A helical minibinder against a Fusobacteriaceae cyclic nucleotide-binding domain-containing protein

The site on this cyclic nucleotide-binding domain-containing protein from Fusobacteriaceae posed a problem of nonpolar fit. It was a long, mostly helical surface rich in leucine, isoleucine and phenylalanine, with scattered polar and charged groups. A binder had to cover the greasy side chains without stranding polar groups away from water. All structures and outcomes here are model predictions, and none was tested by experiment.

Target sequence: MNMIFLNKNDRHYLDGKFYIIKKGKIISRDILENGKILTYENYLTSGEIIGNFFSFLTLKDIYIPDIDIEVEALEDDTVLEEFNFNSNILTDDNFISKIITHLAKKTLIKFFYQLYDTQGYILSILKLYNNDTGFISKKEINYENFNISKSQFYLVLSKLKKEKYILDDSDGIYLNLKKIDTYLSSL

Starting binder: MDEREEFKEKILERAQRKIDEFVKEFEEEFSGGNKNREKARELLEEFKKFMLELIRALIEAAMKQDQ

Structure prediction before any mutation:
């Protein structure tokens, strides 16, 4: 059994293992084979399990591209404990539901990429990041999380500002959620 | 034996229901996008198959840890 102790801003690669968060908060990042990084939520906290759930599929003769997982602690005294699955955890309906929800969010990103144009894709990701009031902090806007080129991201973002899908603020952007939803529905 | 298979089937049935609930909600997100409706439906069917296989593999791995 292995314990990992992290202070704020410390990063750690999971090395193909699963961990349960005993204390603290982390961001979990999937690192794809092409070096691009995906994040799906603001943070994970005590009681949540982190790891590459896709790794279970390699036992089914299905090729799954390598995905590295890097975690970053958002608080001092963050504690991760190596997690080994057993039948007791399977009786927890919340555990199964949480895994399905987590993987579904990852799938939504892939669907947006396949189903929408570049503008629709970017708008959909922005909706996932907003804080329920339509605001997104400037710190949370990073072109790398959109899995597109910097020039393409910036070009589209500029167009969205001109067309008033988004409005600049000193600390971030405000989304015109009604206009965005109308656009996405037309696609 | 039969008890282990019954346990596994029960968990898979619950997982299937959760997956179906997500698919229903996700289809509502695409209900207004008629151009992509058929493609979205195809992707959702592949999602359901993929998720069920993943949960099955997870259950099998968890049950092996007990042995």

The binder had 67 residues, forming two helices joined by a short loop. Each variant was compared with the template, the best design up to that point. Mutations always refer to the binder.

Variant 1. Phe7Leu + Phe30Ile + Leu44Ile scored about level with the starting design, which remained the template. In the first helix, Phe7 had rested on target Ser87, Leu90 and Thr91, and Phe30 on target Phe112, Leu115 and Tyr116. Leu7 made only glancing contact, and Ile30 kept just Leu115. In the second helix, Ile44 loosened its hold on target Phe111. New packing by binder Ala40 and Leu58 may have offset these losses.

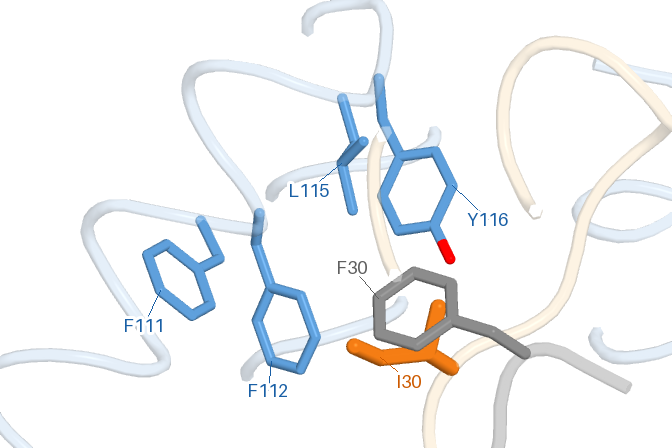
Phe30Ile beside target Phe111, Phe112, Leu115 and Tyr116, with the old side chain in gray, the new one in orange and target residues in blue. The close-ups each come from a single predicted structure, whose polar contacts are dashed; the text goes by what most predictions agree on, which may be fewer bonds.

Variant 2. Leu54Met + Ala62Ile left the score essentially unchanged, and the template stayed. Both sites lay in the second helix. Met54 kept leucine's contacts with target Phe54, Leu57 and Leu103 but lost Phe53. Ile62 met the same target residues as alanine had, Phe85, Asn86 and Leu90, so its added bulk reached no new partner.

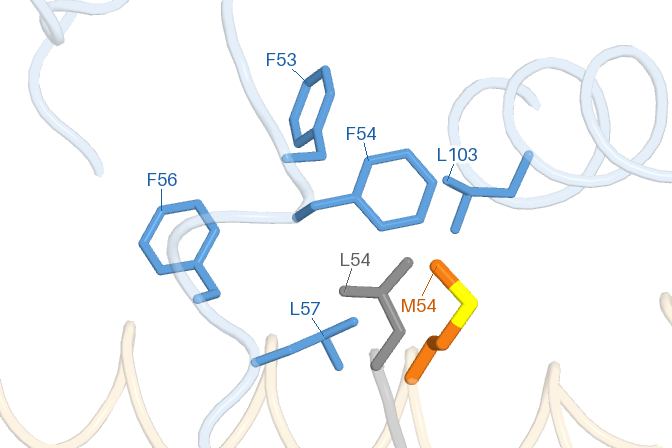
Leu54Met among target Phe53, Phe54, Phe56, Leu57 and Leu103.

Variant 3. Leu54Ile also scored on a par with the template and was not kept. Like methionine, isoleucine held target Phe54, Leu57 and Leu103 and gave up Phe53. This nonpolar cluster seemed to accept differently shaped side chains of about leucine's size.

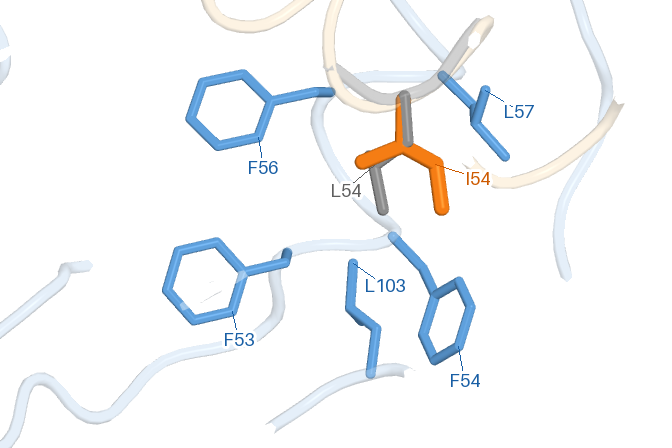
Leu54Ile with target Phe53, Phe54, Leu57 and Leu103.

Variant 4. Asn36Leu scored above the template and replaced it. At the start of the second helix, Asn36 had touched target Leu115 and hydrogen-bonded to its backbone. Leucine packed against target Tyr116 and Leu187 instead. Nearby, binder Ser31 gained contact with target Leu184 and a backbone hydrogen bond to target Ser185. Covering nonpolar surface, together with this closer fit around the loop, probably outweighed the lost asparagine bond.

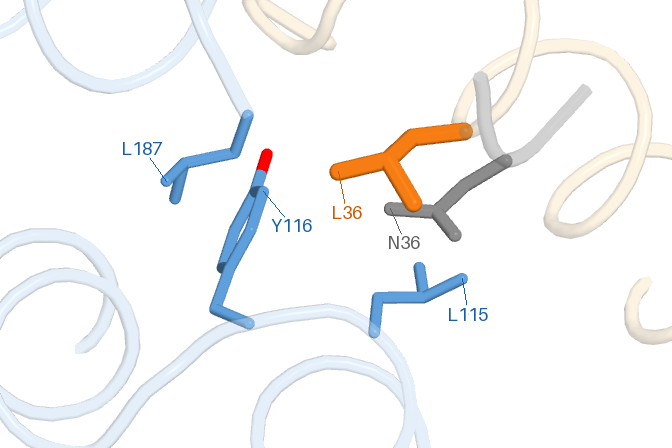
Asn36Leu near target Leu115, Tyr116 and Leu187.

Variant 5. Phe30Tyr + Glu53Asp scored below the template and was dropped. Phe30 had lain against target Leu115 and Tyr116, while Glu53, in the second helix, only grazed target Leu57. The variant could not be placed reliably on the target. Burying a tyrosine hydroxyl could be costly, and aspartate favors helices less than glutamate does, but the two effects were not separated.

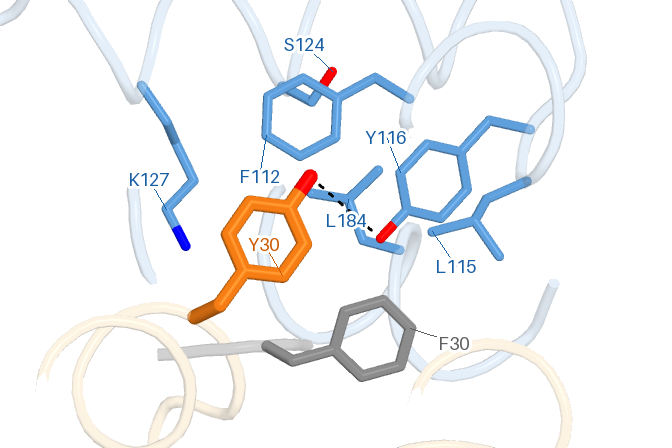
Phe30Tyr with target Phe112, Leu115, Tyr116 and Lys127.

Variant 6. With Arg14Leu + Phe50Leu, the design scored above the template and took its place. In the first helix, Arg14 had hydrogen-bonded to the backbone of target Thr91, whereas Leu14 packed on target Asp93 and Ile96. In the second helix, Leu50 kept target Leu57 but released target Phe54, which binder Met51 picked up. Binder Gly32 also gained a hydrogen bond from its backbone to target Tyr116. Better nonpolar fit was a plausible cause, though neither mutation was tried alone.

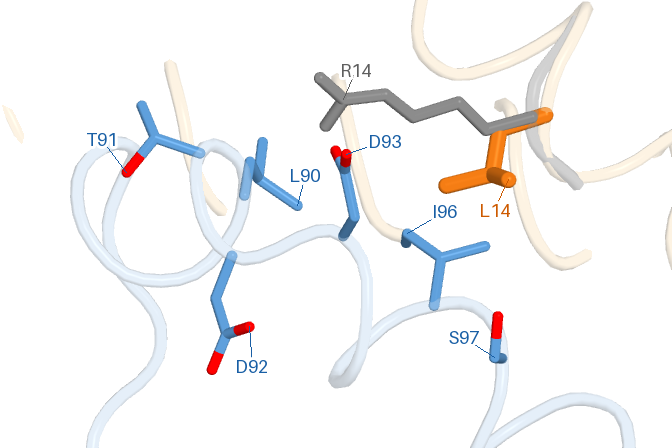
Arg14Leu beside target Thr91, Asp93 and Ile96.

Variant 7. Phe7Asp scored far below the template and was discarded. The ring had covered target Leu90 and Thr91, and with aspartate no dependable binding arrangement emerged. Leucine had been tolerated here in variant 1, so the likely problem was exchanging a nonpolar cover for a short, charged group that needs water or a polar partner.

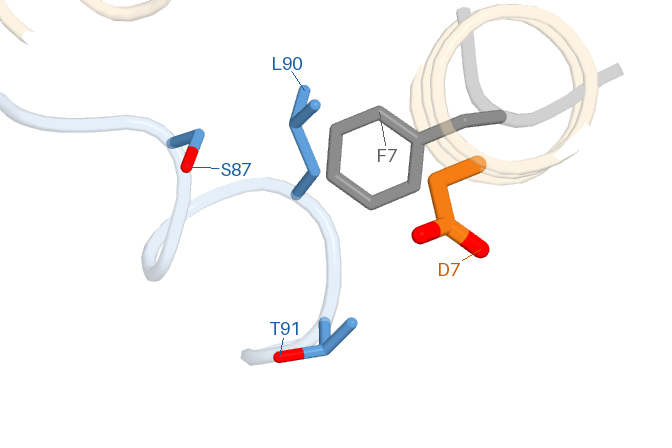
Phe7Asp near target Ser87, Leu90 and Thr91.

Variant 8. Lys18Leu + Met63Ala fell far below the template, which was retained. Lys18, in the first helix, had packed on target Ser97 and Ile100, and Met63, late in the second, had only brushed target Leu90. The modelled complex was too uncertain to give new contacts. Lysine offers both a hydrocarbon stem and a charged tip, and losing that combination may have mattered, but Met63Ala could also have contributed.

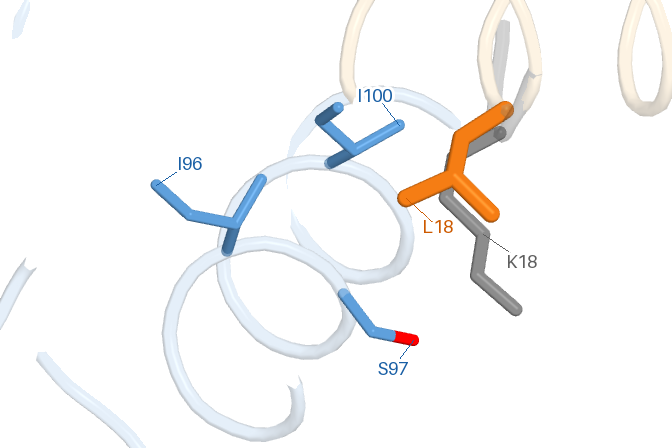
Lys18Leu with target Ile96, Ser97 and Ile100.

Variant 9. Phe22Val + Gly33Ser scored above the template and was carried forward. Midway along the first helix, Phe22 had packed on target Ala104 and Leu108, while valine only skimmed target Ile100 and Ala104. Its neighbors adjusted: binder Phe26 moved from target Phe111 to Ala104, and binder Phe30 gained target Leu108 and Phe111 while leaving Tyr116. In the loop, Ser33 had little target contact, like the glycine before it. Removing a ring may have let the helix seat better, although serine might also have steadied the loop.

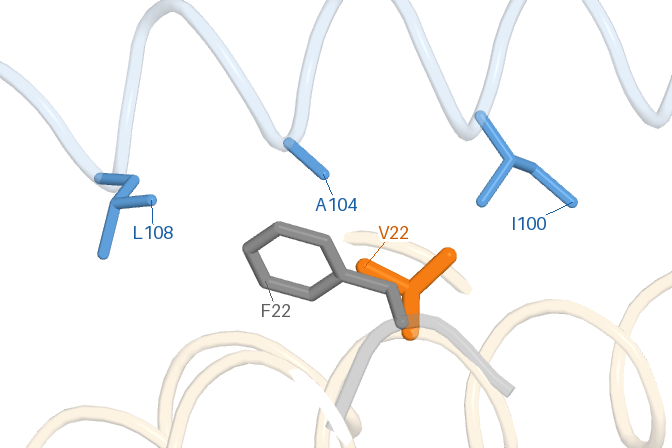
Phe22Val facing target Ile100, Ala104 and Leu108.

Variant 10. Lys18Leu + Asp66Glu came in far below the template and was rejected. Leu18 kept target Ser97 and Ile100 and added Ile96. At the end of the second helix, Asp66 had hydrogen-bonded to both the backbone and the side chain of target Ser87, but the longer glutamate kept only the backbone bond. That loss may have contributed. Lys18Leu had now appeared in two large drops, which made it suspect without isolating it.

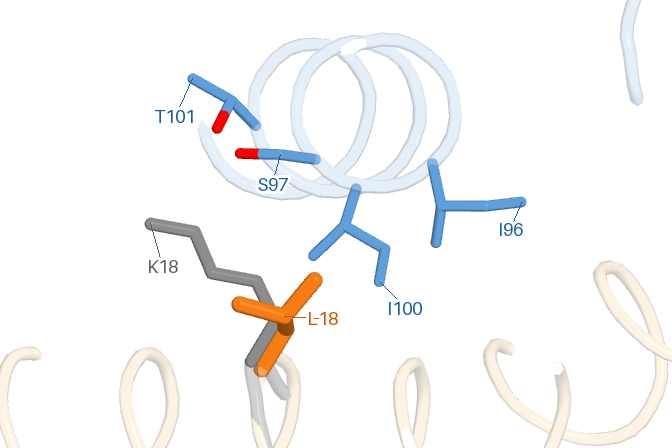
Lys18Leu alongside target Ile96, Ser97, Ile100 and Thr101.

Variant 11. Leu54Val scored below the template, which stood. Valine still reached target Phe54, Leu57 and Leu103 and even added Phe53, so the contacts did not explain the decline. Isoleucine and methionine had been tolerated on an earlier template, suggesting that the smaller valine filled the space less completely.

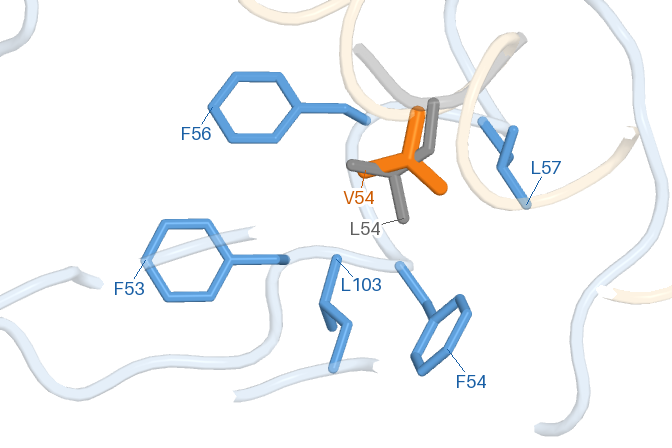
Leu54Val among target Phe53, Phe54, Leu57 and Leu103.

Variant 12. Ile11Leu + Ser33Glu + Leu36Tyr scored far below the template and was set aside. In the first helix, Leu11 kept target Leu90 but lost Ile96. Glu33 barely met the target, while Tyr36 added target Leu115 to the Tyr116 and Leu187 that leucine had touched. Elsewhere, binder Phe26 lost target Ala104, binder Phe30 lost target Leu108, and binder Ser31 lost its backbone bond to target Tyr116. The larger ring may have displaced the first helix, but no single mutation could be blamed.

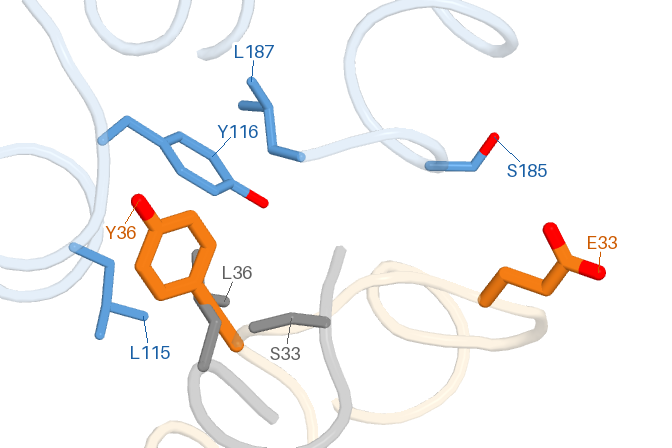
Leu36Tyr and Ser33Glu near target Leu115, Tyr116, Ser185 and Leu187.

Variant 13. Ala57Ile + Asp66Ser landed far below the template and was not adopted. In the second helix, Ala57 had sat against target Phe56 and Lys60, and Asp66 had hydrogen-bonded to target Ser87. The prediction gave no trustworthy placement for the variant. Isoleucine may have crowded a space suited to a methyl group, serine may have failed to replace the carboxylate, or both.

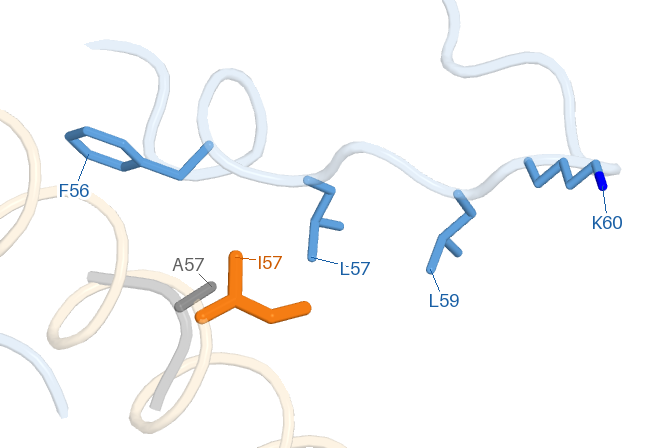
Ala57Ile beside target Phe56, Leu57, Leu59 and Lys60.

Variant 14. Ser31Ala + Met51Ala scored far below the template and went no further. At the end of the first helix, Ser31 had touched target Leu184 and Ser185 and bonded through its backbone to target Tyr116, whereas Ala31 had no consistent partner. Ala51 hardly reached target Leu103, which methionine had packed against. Binder Phe30 and Leu43 also lost target Leu115. Trimming both side chains apparently loosened the interface more than a new salt bridge, from binder Glu29 to target Lys127, could repay.

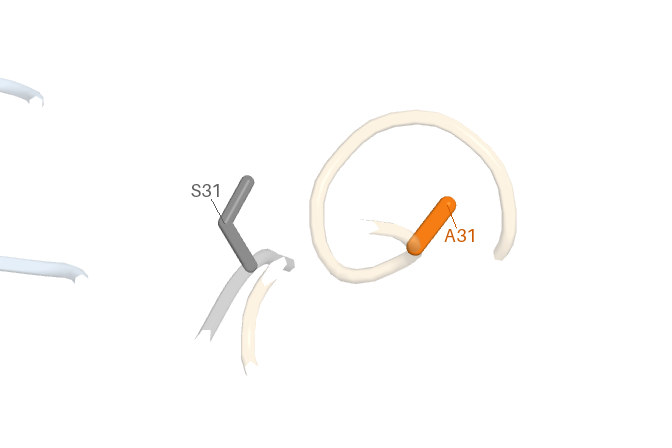
Ser31Ala, with the old binder laid onto the new pose and no target residue near enough to draw.

Variant 15. Ile19Leu scored below the template and was left behind. Both side chains packed on target Ile100 from the first helix, so the contacts offered no explanation. Moving the branch point may have altered the fit there or between the binder's own helices.

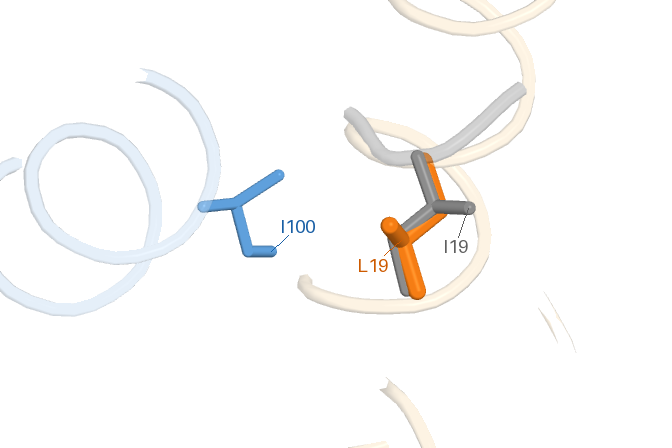
Ile19Leu against target Ile100.

Variant 16. For Phe7Leu + Ile19Leu, the score was far below the template's, and neither mutation was kept. Leu19 again met target Ile100, but Leu7 only grazed target Leu90 and lost Thr91. The drop was larger than with Ile19Leu alone, suggesting that the ring at position 7 mattered on this template, although its removal had been tolerated in variant 1.

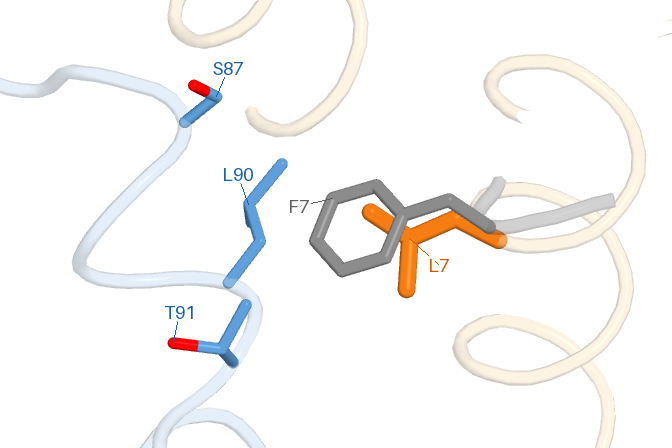
Phe7Leu near target Ser87, Leu90 and Thr91.

Variant 17. Gly32Lys + Leu36Val + Gln65Asn scored above the template and succeeded it. At the end of the first helix, Gly32 had made little contact. Lysine packed on target Ser185 and formed a salt bridge with target Asp181, though it also approached the like charge of target Lys127. Val36 kept target Tyr116 and exchanged Leu187 for Leu115, while binder Ser33 gained a hydrogen bond to the backbone of target Leu187. Asn65 bonded to the backbone of target Phe85, where glutamine had only packed. These polar pairings at both ends of the interface plausibly helped, but the credit belonged to the set.

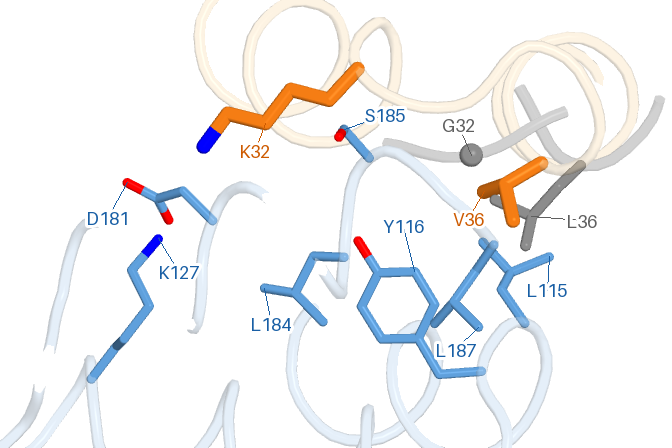
Leu36Val and Gly32Lys with target Leu115, Tyr116, Lys127, Asp181, Ser185 and Leu187.

Variant 18. Ala15Phe + Val22Ile + Leu43Met scored far below the template, which stayed in place. Each new side chain reached more of the target. In the first helix, Phe15 packed on target Ile96 and Ile100, which alanine had only brushed, and Ile22 added target Ile100 to Ala104. In the second, Met43 added target Gln114 to Phe111 and Leu115. However, binder Ile11 and Ile55 lost target Ile96, and binder Met51 lost target Ile100. The added bulk seemed to displace existing packing.

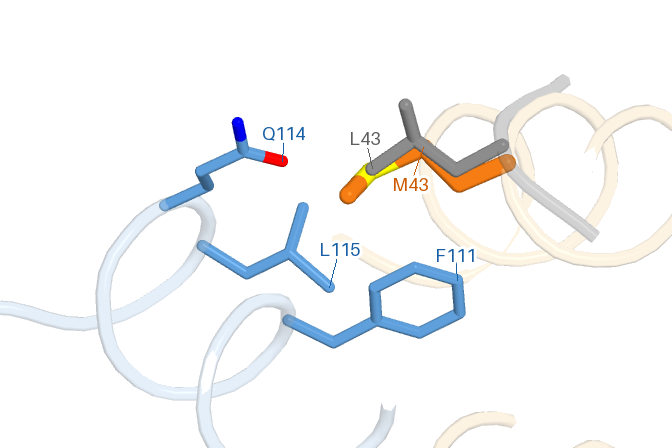
Leu43Met beside target Phe111, Gln114 and Leu115.

The best design was variant 17, which scored far above the start and had a confidently predicted interface. It carried Arg14Leu + Phe22Val + Gly32Lys + Gly33Ser + Asn36Val + Phe50Leu + Gln65Asn.

Final binder: MDEREEFKEKILELAQRKIDEVVKEFEEEFSKSNKVREKARELLEEFKKLMLELIRALIEAAMKNDQ

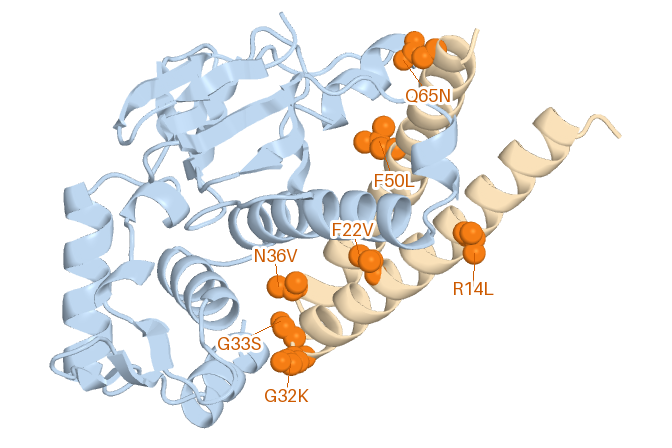
The whole final complex, with the target in pale blue, the binder in pale orange and side chains that differ from the start as orange spheres.

The predictions favored a continuous nonpolar face with closely matched side-chain sizes. Binder Phe7 covered target Leu90 and Thr91, and binder Ile11, Ile19, Met51 and Ile55 covered target Ile96 and Ile100. Binder Phe26, Phe30, Leu43 and Phe47 lined the target helix from Ala104 to Leu115. Position 54 suited a leucine-sized group against target Phe54, Leu57 and Leu103, and position 36 an aliphatic group beside target Tyr116. The best design paired these with small residues at 15, 22 and 57 and leucines at 14 and 50.

Polar groups were favored at the edges, where they had partners: binder Lys32 with target Asp181, binder Ser33 and Asn65 with the target backbone, and binder Asp66 with target Ser87. These preferences, like that for keeping Lys18, rested on combined mutations and were less certain.

Single mutations argued against aspartate at binder position 7, leucine at 19 and valine at 54. Combined ones cautioned against tyrosine at 30 or 36, trimming Ser31 and Met51 together, and adding bulk where the binder already covered the target.